The surface of the target covered by the binder combined a largely hydrophobic helical patch with loops bearing charged and aromatic side chains. The target was a RadC-like JAB domain-containing protein from Sphingobium, and the binder was an antibody Fv. All structures and binding effects described here were computed, and none was measured.

Target sequence: MAKLDLLILDAAWRPRDRVPLVDDWRAVIGRLLALDGRWLALHQQRLGDAPALPHPADIAVTRALTRRLHPLDMRLADHMIEAGETRFSFRAAGLL

Starting design: VH: QVQLKQSDAELVKPGASVKISCKASGYNVAYYRLHWVKQKPEQGLDWIGYIFAEYDFIKYNEKFKDKVTLTADKSSSTASMHLNSLTSEDSAVYFCKRSDFEGSYWGQGTTLTVSS VL: DILMTQSHKFMSTSVGDRVSITCKASQDKPLYVAWYQQKPGRSPKVLIYSNSKRHTGVPDRFTGSGSGTDFTLTISNVQSEDLTDYFCQQDFNFRLTFGVGTKLELK

Predicted structure:
Amino acid sequence: MAKLDLLILDAAWRPRDRVPLVDDWRAVIGRLLALDGRWLALHQQRLGDAPALPHPADIAVTRALTRRLHPLDMRLADHMIEAGETRFSFRAAGLL
Amino acid sequence: QVQLKQSDAELVKPGASVKISCKASGYNVAYYRLHWVKQKPEQGLDWIGYIFAEYDFIKYNEKFKDKVTLTADKSSSTASMHLNSLTSEDSAVYFCKRSDFEGSYWGQGTTLTVSS
Amino acid sequence: DILMTQSHKFMSTSVGDRVSITCKASQDKPLYVAWYQQKPGRSPKVLIYSNSKRHTGVPDRFTGSGSGTDFTLTISNVQSEDLTDYFCQQDFNFRLTFGVGTKLELK
């Protein structure tokens, strides 16, 4: 089971707010607008000992989110997967 | 093609209120943030705020929150800025603008003169 | 808010010269910087958006560059119609801030 959050990034690209990525997209948008969210990172917390490598479903989520953010003039700076002590960055891997 | 057409220049007395409008054509004003900007002679531009009418969302620059009210009418594709309790400090040219990652579109400006 | 500072209110140049106008941001971030030309009594005209992308119909003598905190509009082969005002804008979080402008004058 994975936990997905949108992190709102400050001018130094550090997380300053966290918004749970829930099925109610309009509620997510409302939170992002209220918090001046423009540059975002997707944080995925994976349970268990599996490595933090992306699955096809994770790539699909990033693509879908990028499309949904485009009309809002918002951008996804990274998708980060954490699994135990391992970490994967879509941006560092060239997937963003 | 995207165009923003603003209402005509206004000459008003101190203490009055005024409405400046901005009609979008080529798209509906409700689907993008519409910013408002103030420009006084020989000064830089001041951002007033934006309205994102599709989501019933308005953001104000704190400097202007007690002076300005932003509205939009989706059916006429027209945004409006209401300024209250006018003083000479409100004399300026006011612009509406839309911007996104792909570009920027400005109205022609509306000159407001507050004079006794 | 992120302040945009243009250090020169006036710059003198000649037709045919190359001139560079600089904006300095108060914070080092991936900013969306735009450059505008504004003639007296007119609305701003976008020249450059997203730091270095030229807007449709803008002559190629206008180029935008820079990163971090230092952003530059360069006008090569200055023409007489270029002798007007130029300012920068940043948009990191939908809260816009603008440079105060630089007037380019004939020397």

Binder residues are marked HC (heavy chain) or LC (light chain), and unmarked residues belong to the target. Numbering is sequential along each chain and follows no antibody scheme.

In the starting model, CDR-H2 covered the helical residues Ile29, Leu33, Ala34 and Leu72. CDR-H3 lay against the loop from Asp73 to Arg75, while the light chain reached Arg38, Trp39 and the loop from Asp10 to Trp13.

## Mutant 1

The binder was changed by HC Phe57Tyr and LC Asn93Gln. HC Phe57 had packed on Leu33 and Ala34, while LC Asn93 had grazed Asp36 and Arg38. A large impairment of binding was predicted. HC Tyr57 retained only Leu33, LC Gln93 rested on Asp36, and HC Asp56 gained a salt bridge with Arg26. The added hydroxyl may have suited the nonpolar patch poorly, although neither replacement was tested alone.

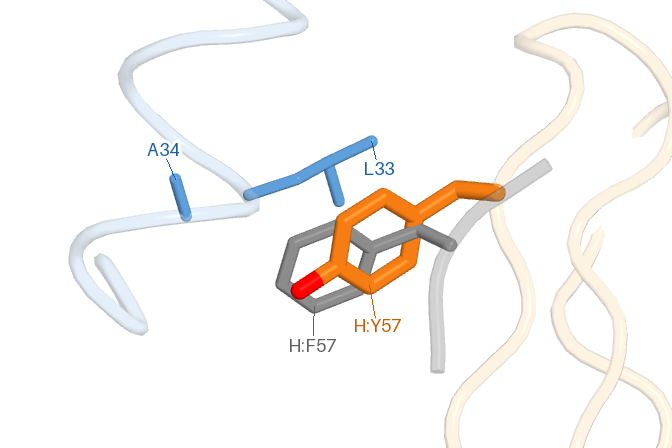
HC Phe57Tyr beside Leu33 and Ala34, with the old side chain gray, the new one orange and target residues blue. Each close-up shows one of several predicted models, with close polar atoms joined by dashes; the description keeps to bonds found in a majority of the models.

## Mutant 2

HC Phe57Tyr, at the Leu33 and Ala34 contact, was paired with LC Phe94Ala, which removed a ring lying against Arg38 and Asp73. This mutant was expected to bind far less avidly than the best design so far. HC Tyr57 kept both contacts and hydrogen-bonded to the Leu33 backbone, but LC Ala94 only brushed Arg38. Lost packing in CDR-L3 probably contributed.

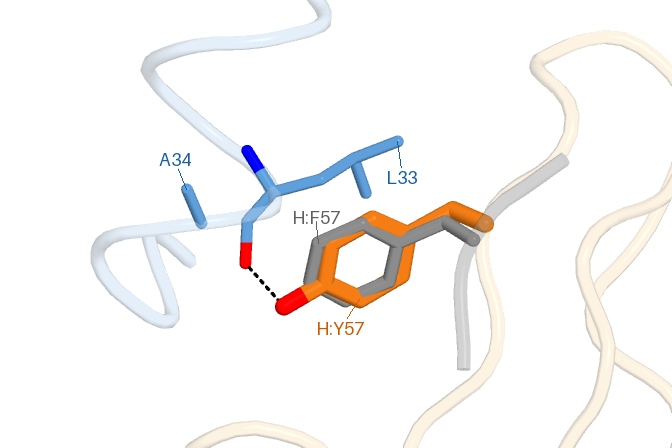
HC Phe57Tyr with Leu33 and Ala34.

## Mutant 3

HC Tyr55Gly removed a ring that covered Ile29, Leu33 and Leu72, and LC Asn93Asp added a charge at the fringe of Asp36 and Arg38. Together they made the predicted interaction much weaker. The binder could not be placed reliably, so new contacts were unknown. Exposure of the hydrophobic patch and repulsion from Asp36 were both plausible causes.

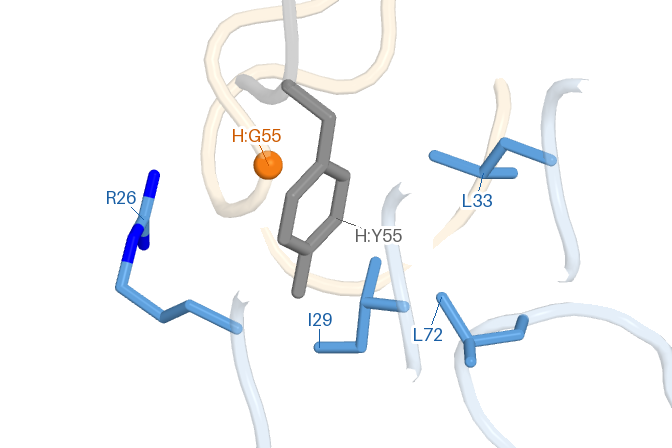
HC Tyr55Gly with Arg26, Ile29, Leu33 and Leu72.

## Mutant 4

HC Phe57Tyr again altered the ring on Leu33 and Ala34, now with LC Arg95Lys, where the arginine had scarcely reached Asp36. The mutant underperformed the best design so far in predicted binding. HC Tyr57 preserved both contacts, LC Lys95 made no lasting one, and LC Asn93 settled against Asp36. These small shifts did not clearly explain the loss.

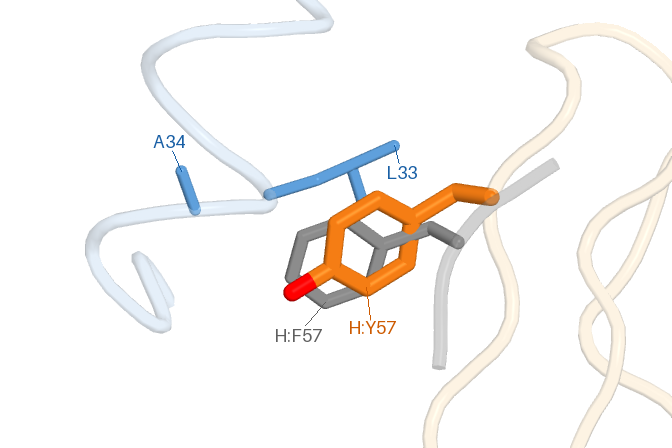
HC Phe57Tyr next to Leu33 and Ala34.

## Mutant 5

HC Phe57Val shrank the side chain on Leu33 and Ala34. HC Phe101Tyr altered a residue that packed on Arg38, Asp73, Met74 and Arg75 and formed a backbone hydrogen bond to Asp73. The variant was predicted to bind far less tightly. HC Val57 reached only Leu33, HC Tyr101 moved to His70 and Pro71, and LC Pro30 gained Trp39. The shift suggested that the original site accommodated the hydroxyl poorly, though the valine may have shared responsibility.

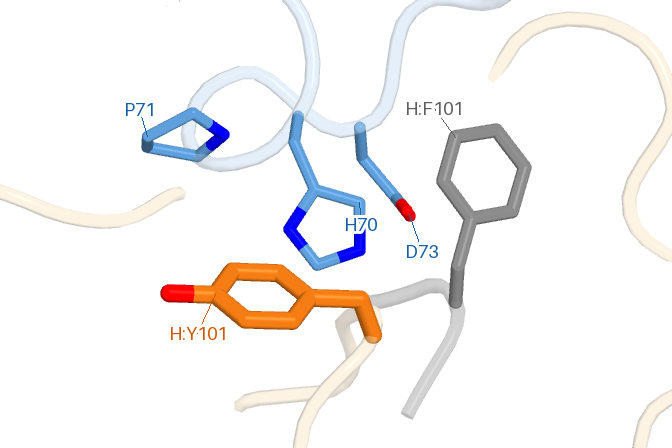
HC Phe101Tyr with His70, Pro71 and Asp73, the old binder superimposed on the new pose.

## Mutant 6

The replacements were LC Asp91Glu and LC Phe92Lys. LC Asp91 had held Arg38 by a salt bridge and a backbone hydrogen bond while lying near the like-charged Asp73, and LC Phe92 had covered Asp10, Ala11 and Trp39. Severely impaired binding was predicted. LC Glu91 kept the salt bridge but not the backbone bond, LC Lys92 found no stable partner, and LC Phe94 left Asp73. New hydrogen bonds from HC Tyr50 to Asp36 and from HC Ser99 to Arg38 and Asp73 apparently did not compensate.

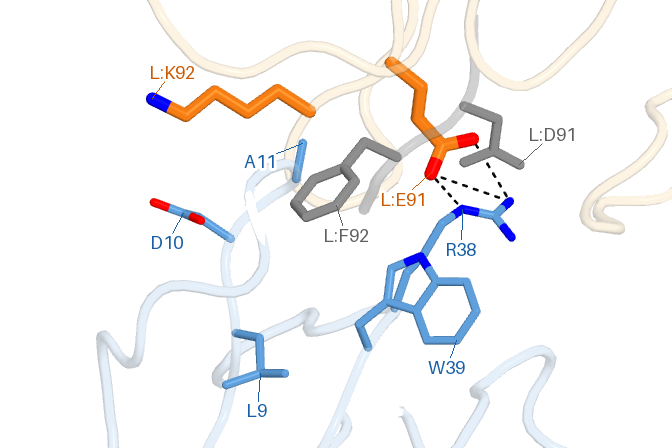
LC Asp91Glu and LC Phe92Lys with Leu9, Asp10, Ala11, Arg38 and Trp39.

## Mutant 7

HC Arg33Tyr replaced a hydrogen-bond donor to the Leu72 backbone, and LC Phe94Ala removed the ring on Arg38 and Asp73. The mutant was expected to bind much less avidly than the best design so far. No dependable binding orientation emerged, perhaps because both chains had lost an anchor around Leu72 and Asp73.

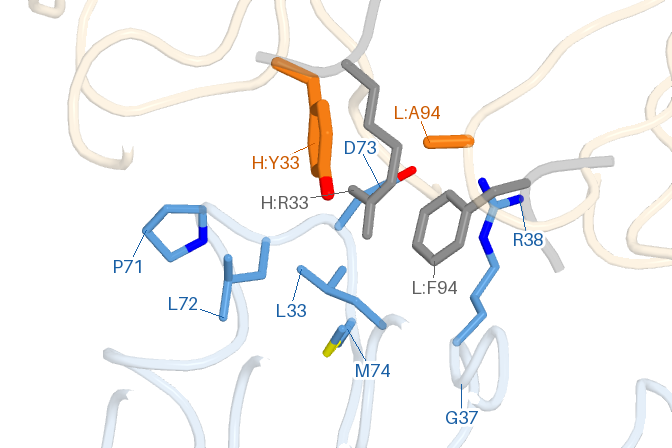
HC Arg33Tyr and LC Phe94Ala with Leu33, Gly37, Arg38 and Pro71 through Met74.

## Mutant 8

HC Tyr31Glu changed a residue in marginal contact with Pro71, and LC Tyr32Phe changed one packed on Arg38 and Trp39. The predicted interaction was neither appreciably stronger nor weaker. HC Glu31 remained peripheral, while LC Phe32 kept both partners and added Arg75. The ring at LC 32 therefore seemed to matter more than its hydroxyl.

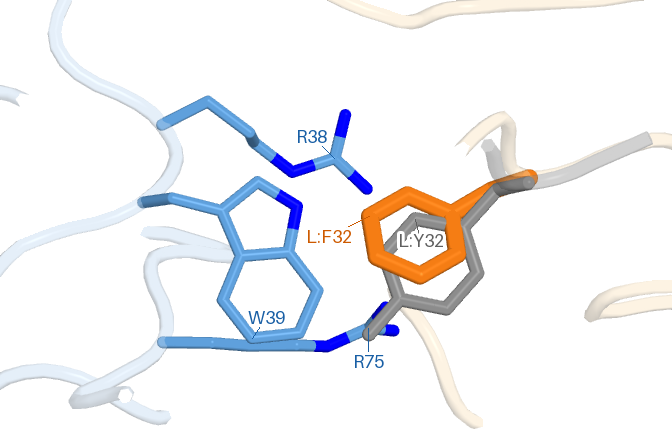
LC Tyr32Phe with Arg38, Trp39 and Arg75.

## Mutant 9

This mutant carried HC Tyr31Phe, at the edge of Pro71, and LC Phe92Tyr, in the ring that covered Asp10, Ala11 and Trp39. It roughly matched the best design so far in predicted binding. HC Phe31 still only brushed Pro71, and LC Tyr92 exchanged the original packing for a faint contact with Arg38. That packing may thus have been dispensable.

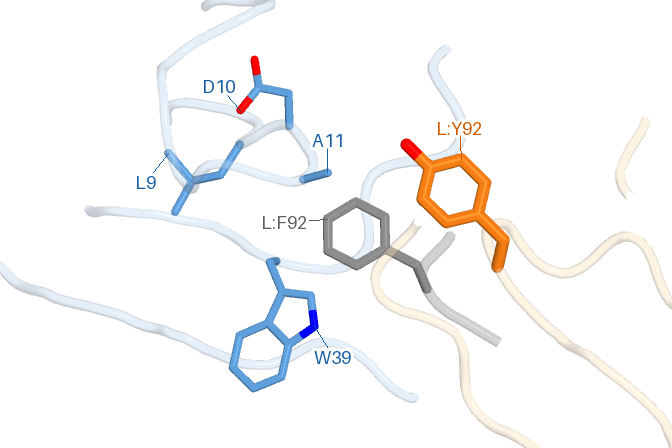
LC Phe92Tyr with Leu9, Asp10, Ala11 and Trp39.

## Mutant 10

HC Tyr50Leu, at a position without steady target contact, accompanied HC Phe101Tyr, at the ring against Arg38 and Asp73 through Arg75. The variant was computed to bind far less tightly, and its placement was uncertain. The hydroxyl may again have disturbed CDR-H3, or HC Tyr50 may have been supporting the binding loops.

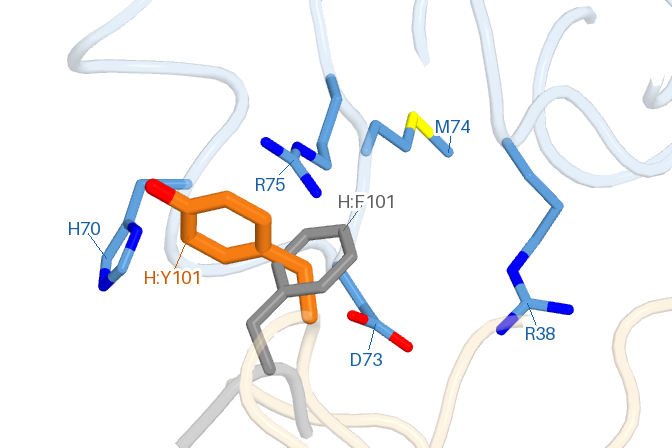
HC Phe101Tyr with Arg38, His70, Asp73, Met74 and Arg75.

## Mutant 11

The binder received HC Ser99Ala and LC Phe94Tyr. The serine had grazed Asp73, and the phenylalanine had packed on Arg38 and Asp73. Impaired binding was predicted. HC Ala99 stayed marginal, while LC Tyr94 kept the packing and added hydrogen bonds to the backbones of Gly37 and Asp73. The contacts did not account for the decline, though burying a hydroxyl can cost more than its hydrogen bonds return.

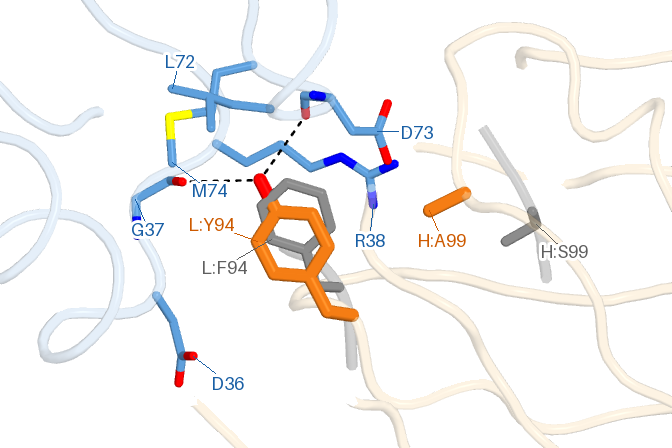
LC Phe94Tyr and HC Ser99Ala with Asp36 through Arg38 and Leu72 through Met74.

## Mutant 12

HC Tyr31Lys replaced the ring that skimmed Pro71, and HC Gly103Ser changed a CDR-H3 residue with no regular target contact. The mutant was expected to bind more avidly and became the best design so far, with both replacements carried forward. Neither new residue touched the target consistently. HC Phe101 gained packing on Trp39, although HC Asp100 now lay near the like-charged Asp73. The benefit was probably indirect, perhaps through a steadier CDR-H3.

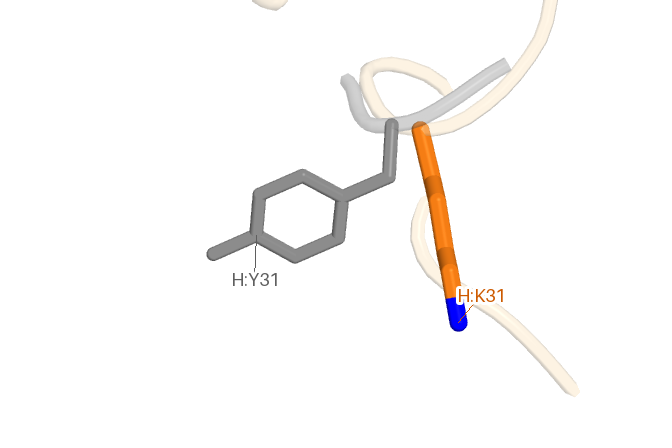
HC Tyr31Lys, with no target residue close enough to be drawn.

## Mutant 13

HC Asn28Asp altered a residue without steady target contact. LC Asp91Tyr replaced the carboxylate that paired with Arg38 but sat near Asp73. Relative to the best design so far, the pair made the predicted interaction stronger, and both were carried forward. HC Asp28 stayed clear of the target. LC Tyr91 kept the backbone hydrogen bond to Arg38, and LC Asn93 added another. The LC 91 salt bridge disappeared, as did that between HC Lys59 and Asp36 and the packing of HC Asp100 on Asp73. Reduced repulsion and the extra backbone bond may have outweighed these losses, but neither replacement was isolated.

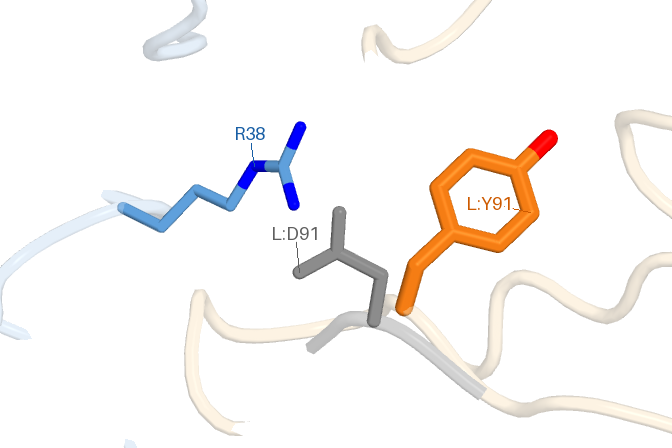
LC Asp91Tyr with Arg38.

## Mutant 14

This mutant combined HC Phe101Tyr with LC Tyr32Asp. HC Phe101 had by now contacted Arg38, Trp39 and Asp73 through Arg75, while LC Tyr32 had rested on Trp39. It underperformed the best design so far in predicted binding. HC Tyr101 retained only Arg75, and LC Asn93 lost its bond to Arg38, although LC Tyr91 packed there. Salt bridges formed from LC Asp32 to Arg38, HC Asp56 to Arg26 and HC Lys59 to Asp36, but seemingly could not replace the lost aromatic packing.

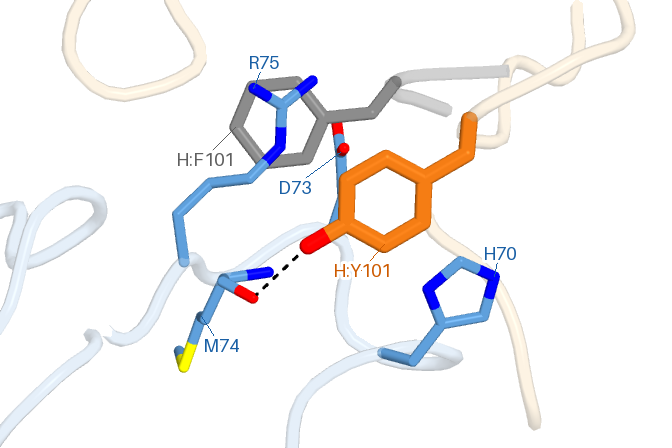
HC Phe101Tyr with His70, Asp73, Met74 and Arg75, the old binder superimposed on the new pose.

## Mutant 15

LC Tyr91Leu changed a residue whose backbone bonded to Arg38, and LC Phe94Ser removed the ring on Arg38, Asp73 and Met74. The variant was predicted to bind much less tightly. LC Leu91 merely packed on Arg38, LC Ser94 lay against Asp36, and LC Pro30 gained Ala11. Both backbone bonds to Arg38 vanished and LC Phe92 left Trp39, suggesting that CDR-L3 had slipped out of position.

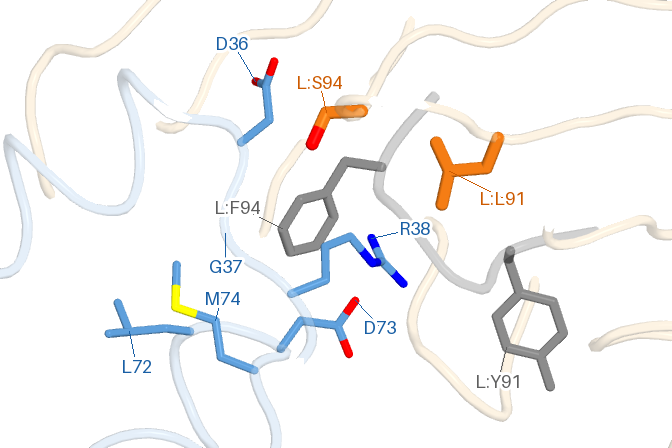
LC Phe94Ser and LC Tyr91Leu with Asp36 through Arg38 and Leu72 through Met74.

## Mutant 16

HC Glu54His changed a residue then only grazing Arg26, and HC Phe101Trp enlarged the ring against Arg38, Trp39 and Asp73 through Arg75. The computed consequence was impaired binding. HC His54 had no persistent contact. HC Trp101 hydrogen-bonded to Asp73 and kept most of the packing, but lost Met74, while LC Asn93 released Arg38. Despite new contacts from HC Lys59 to Asp36, LC Tyr32 to Arg75 and LC Phe94 to Gly37, the indole may have been too bulky for the site.

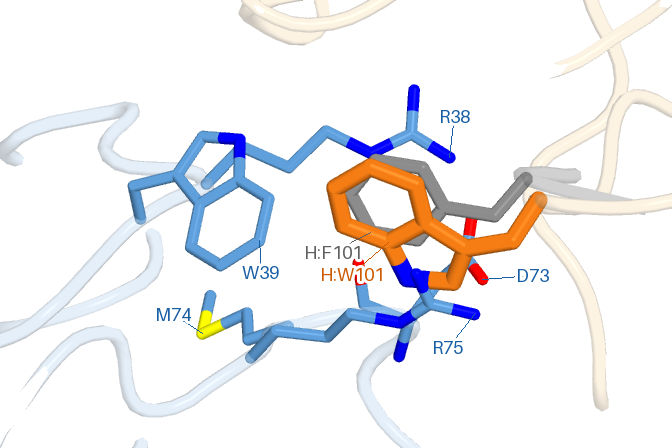
HC Phe101Trp with Arg38, Trp39, Asp73, Met74 and Arg75.

## Mutant 17

HC Arg33Gly deleted the side chain bonded to the Leu72 backbone, and LC Phe94Met put a flexible chain in place of the ring on Arg38, Asp73 and Met74. The mutant was expected to bind far less avidly than the best design so far. As in mutant 7, no reliable arrangement was found, suggesting that at least one of these two positions helped to orient the binder.

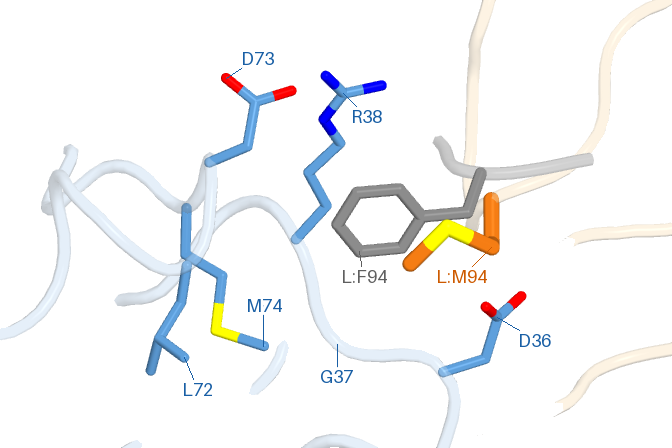
LC Phe94Met with Asp36 through Arg38 and Leu72 through Met74, the variant superimposed on the earlier design's pose.

## Mutant 18

HC Arg33Tyr replaced the donor to the Leu72 backbone, and HC Asp100Met removed a negative charge near Asp73. The pair made the predicted interaction much weaker. HC Tyr33 packed on Leu33, Leu72 and Asp73 without the hydrogen bond, and HC Met100 reached His70. LC Tyr32 gained Arg38 and LC Asn93 gained Asp36, but HC Phe101 lost Met74 and LC Phe92 lost Asp10 and Ala11. The added packing apparently could not substitute for the arginine's bond, although the methionine may also have been unfavorable.

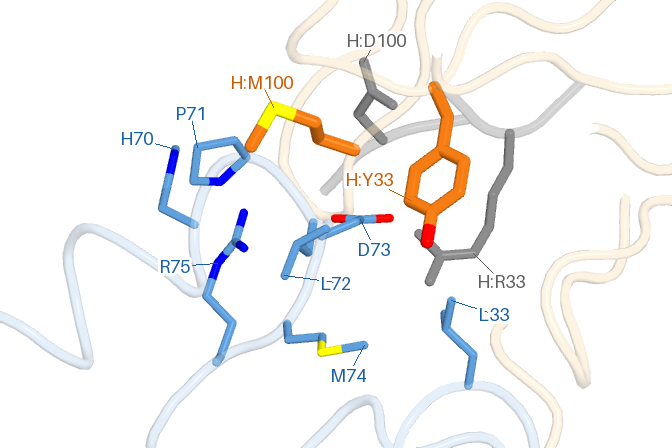
HC Arg33Tyr and HC Asp100Met with Leu33 and His70 through Arg75.

## Final design and target preferences

Mutant 13 was the best design overall, carrying HC Asn28Asp, HC Tyr31Lys, HC Gly103Ser and LC Asp91Tyr. Its interface was modelled with confidence, and its predicted binding was far better than that of the starting design.

Final design: VH: QVQLKQSDAELVKPGASVKISCKASGYDVAKYRLHWVKQKPEQGLDWIGYIFAEYDFIKYNEKFKDKVTLTADKSSSTASMHLNSLTSEDSAVYFCKRSDFESSYWGQGTTLTVSS VL: DILMTQSHKFMSTSVGDRVSITCKASQDKPLYVAWYQQKPGRSPKVLIYSNSKRHTGVPDRFTGSGSGTDFTLTISNVQSEDLTDYFCQQYFNFRLTFGVGTKLELK

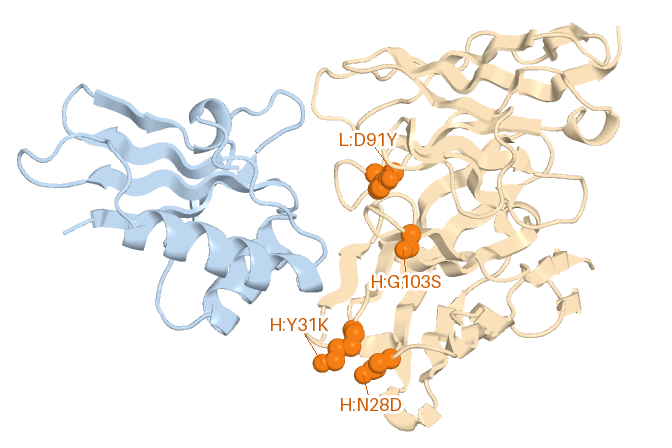
The whole final complex, with the target pale blue, the binder pale orange and the side chains that differ from the start as orange spheres.

Because all replacements came in pairs, preferences at single positions remained inferences. The predictions favored aromatic cover of the helical patch around Leu33 and Leu72 by HC Phe52, HC Tyr55 and HC Phe57, with HC Arg33 donating a hydrogen bond to the Leu72 backbone. They favored phenylalanine at HC 101 and LC 94 against Arg38, Asp73 and Met74. Arg38 appeared best held by backbone hydrogen bonds from LC 91 and LC 93, with tyrosine rather than an acid at LC 91. Either aromatic residue tried at LC 32 or LC 92 was tolerated, and the peripheral HC 31 accepted varied chemistry.

The predictions argued against replacing HC Arg33, shrinking the interface rings, adding a hydroxyl at HC 57, HC 101 or LC 94, or enlarging HC 101 to tryptophan. Above all, they disfavored trading close aromatic packing and backbone hydrogen bonds for additional salt bridges.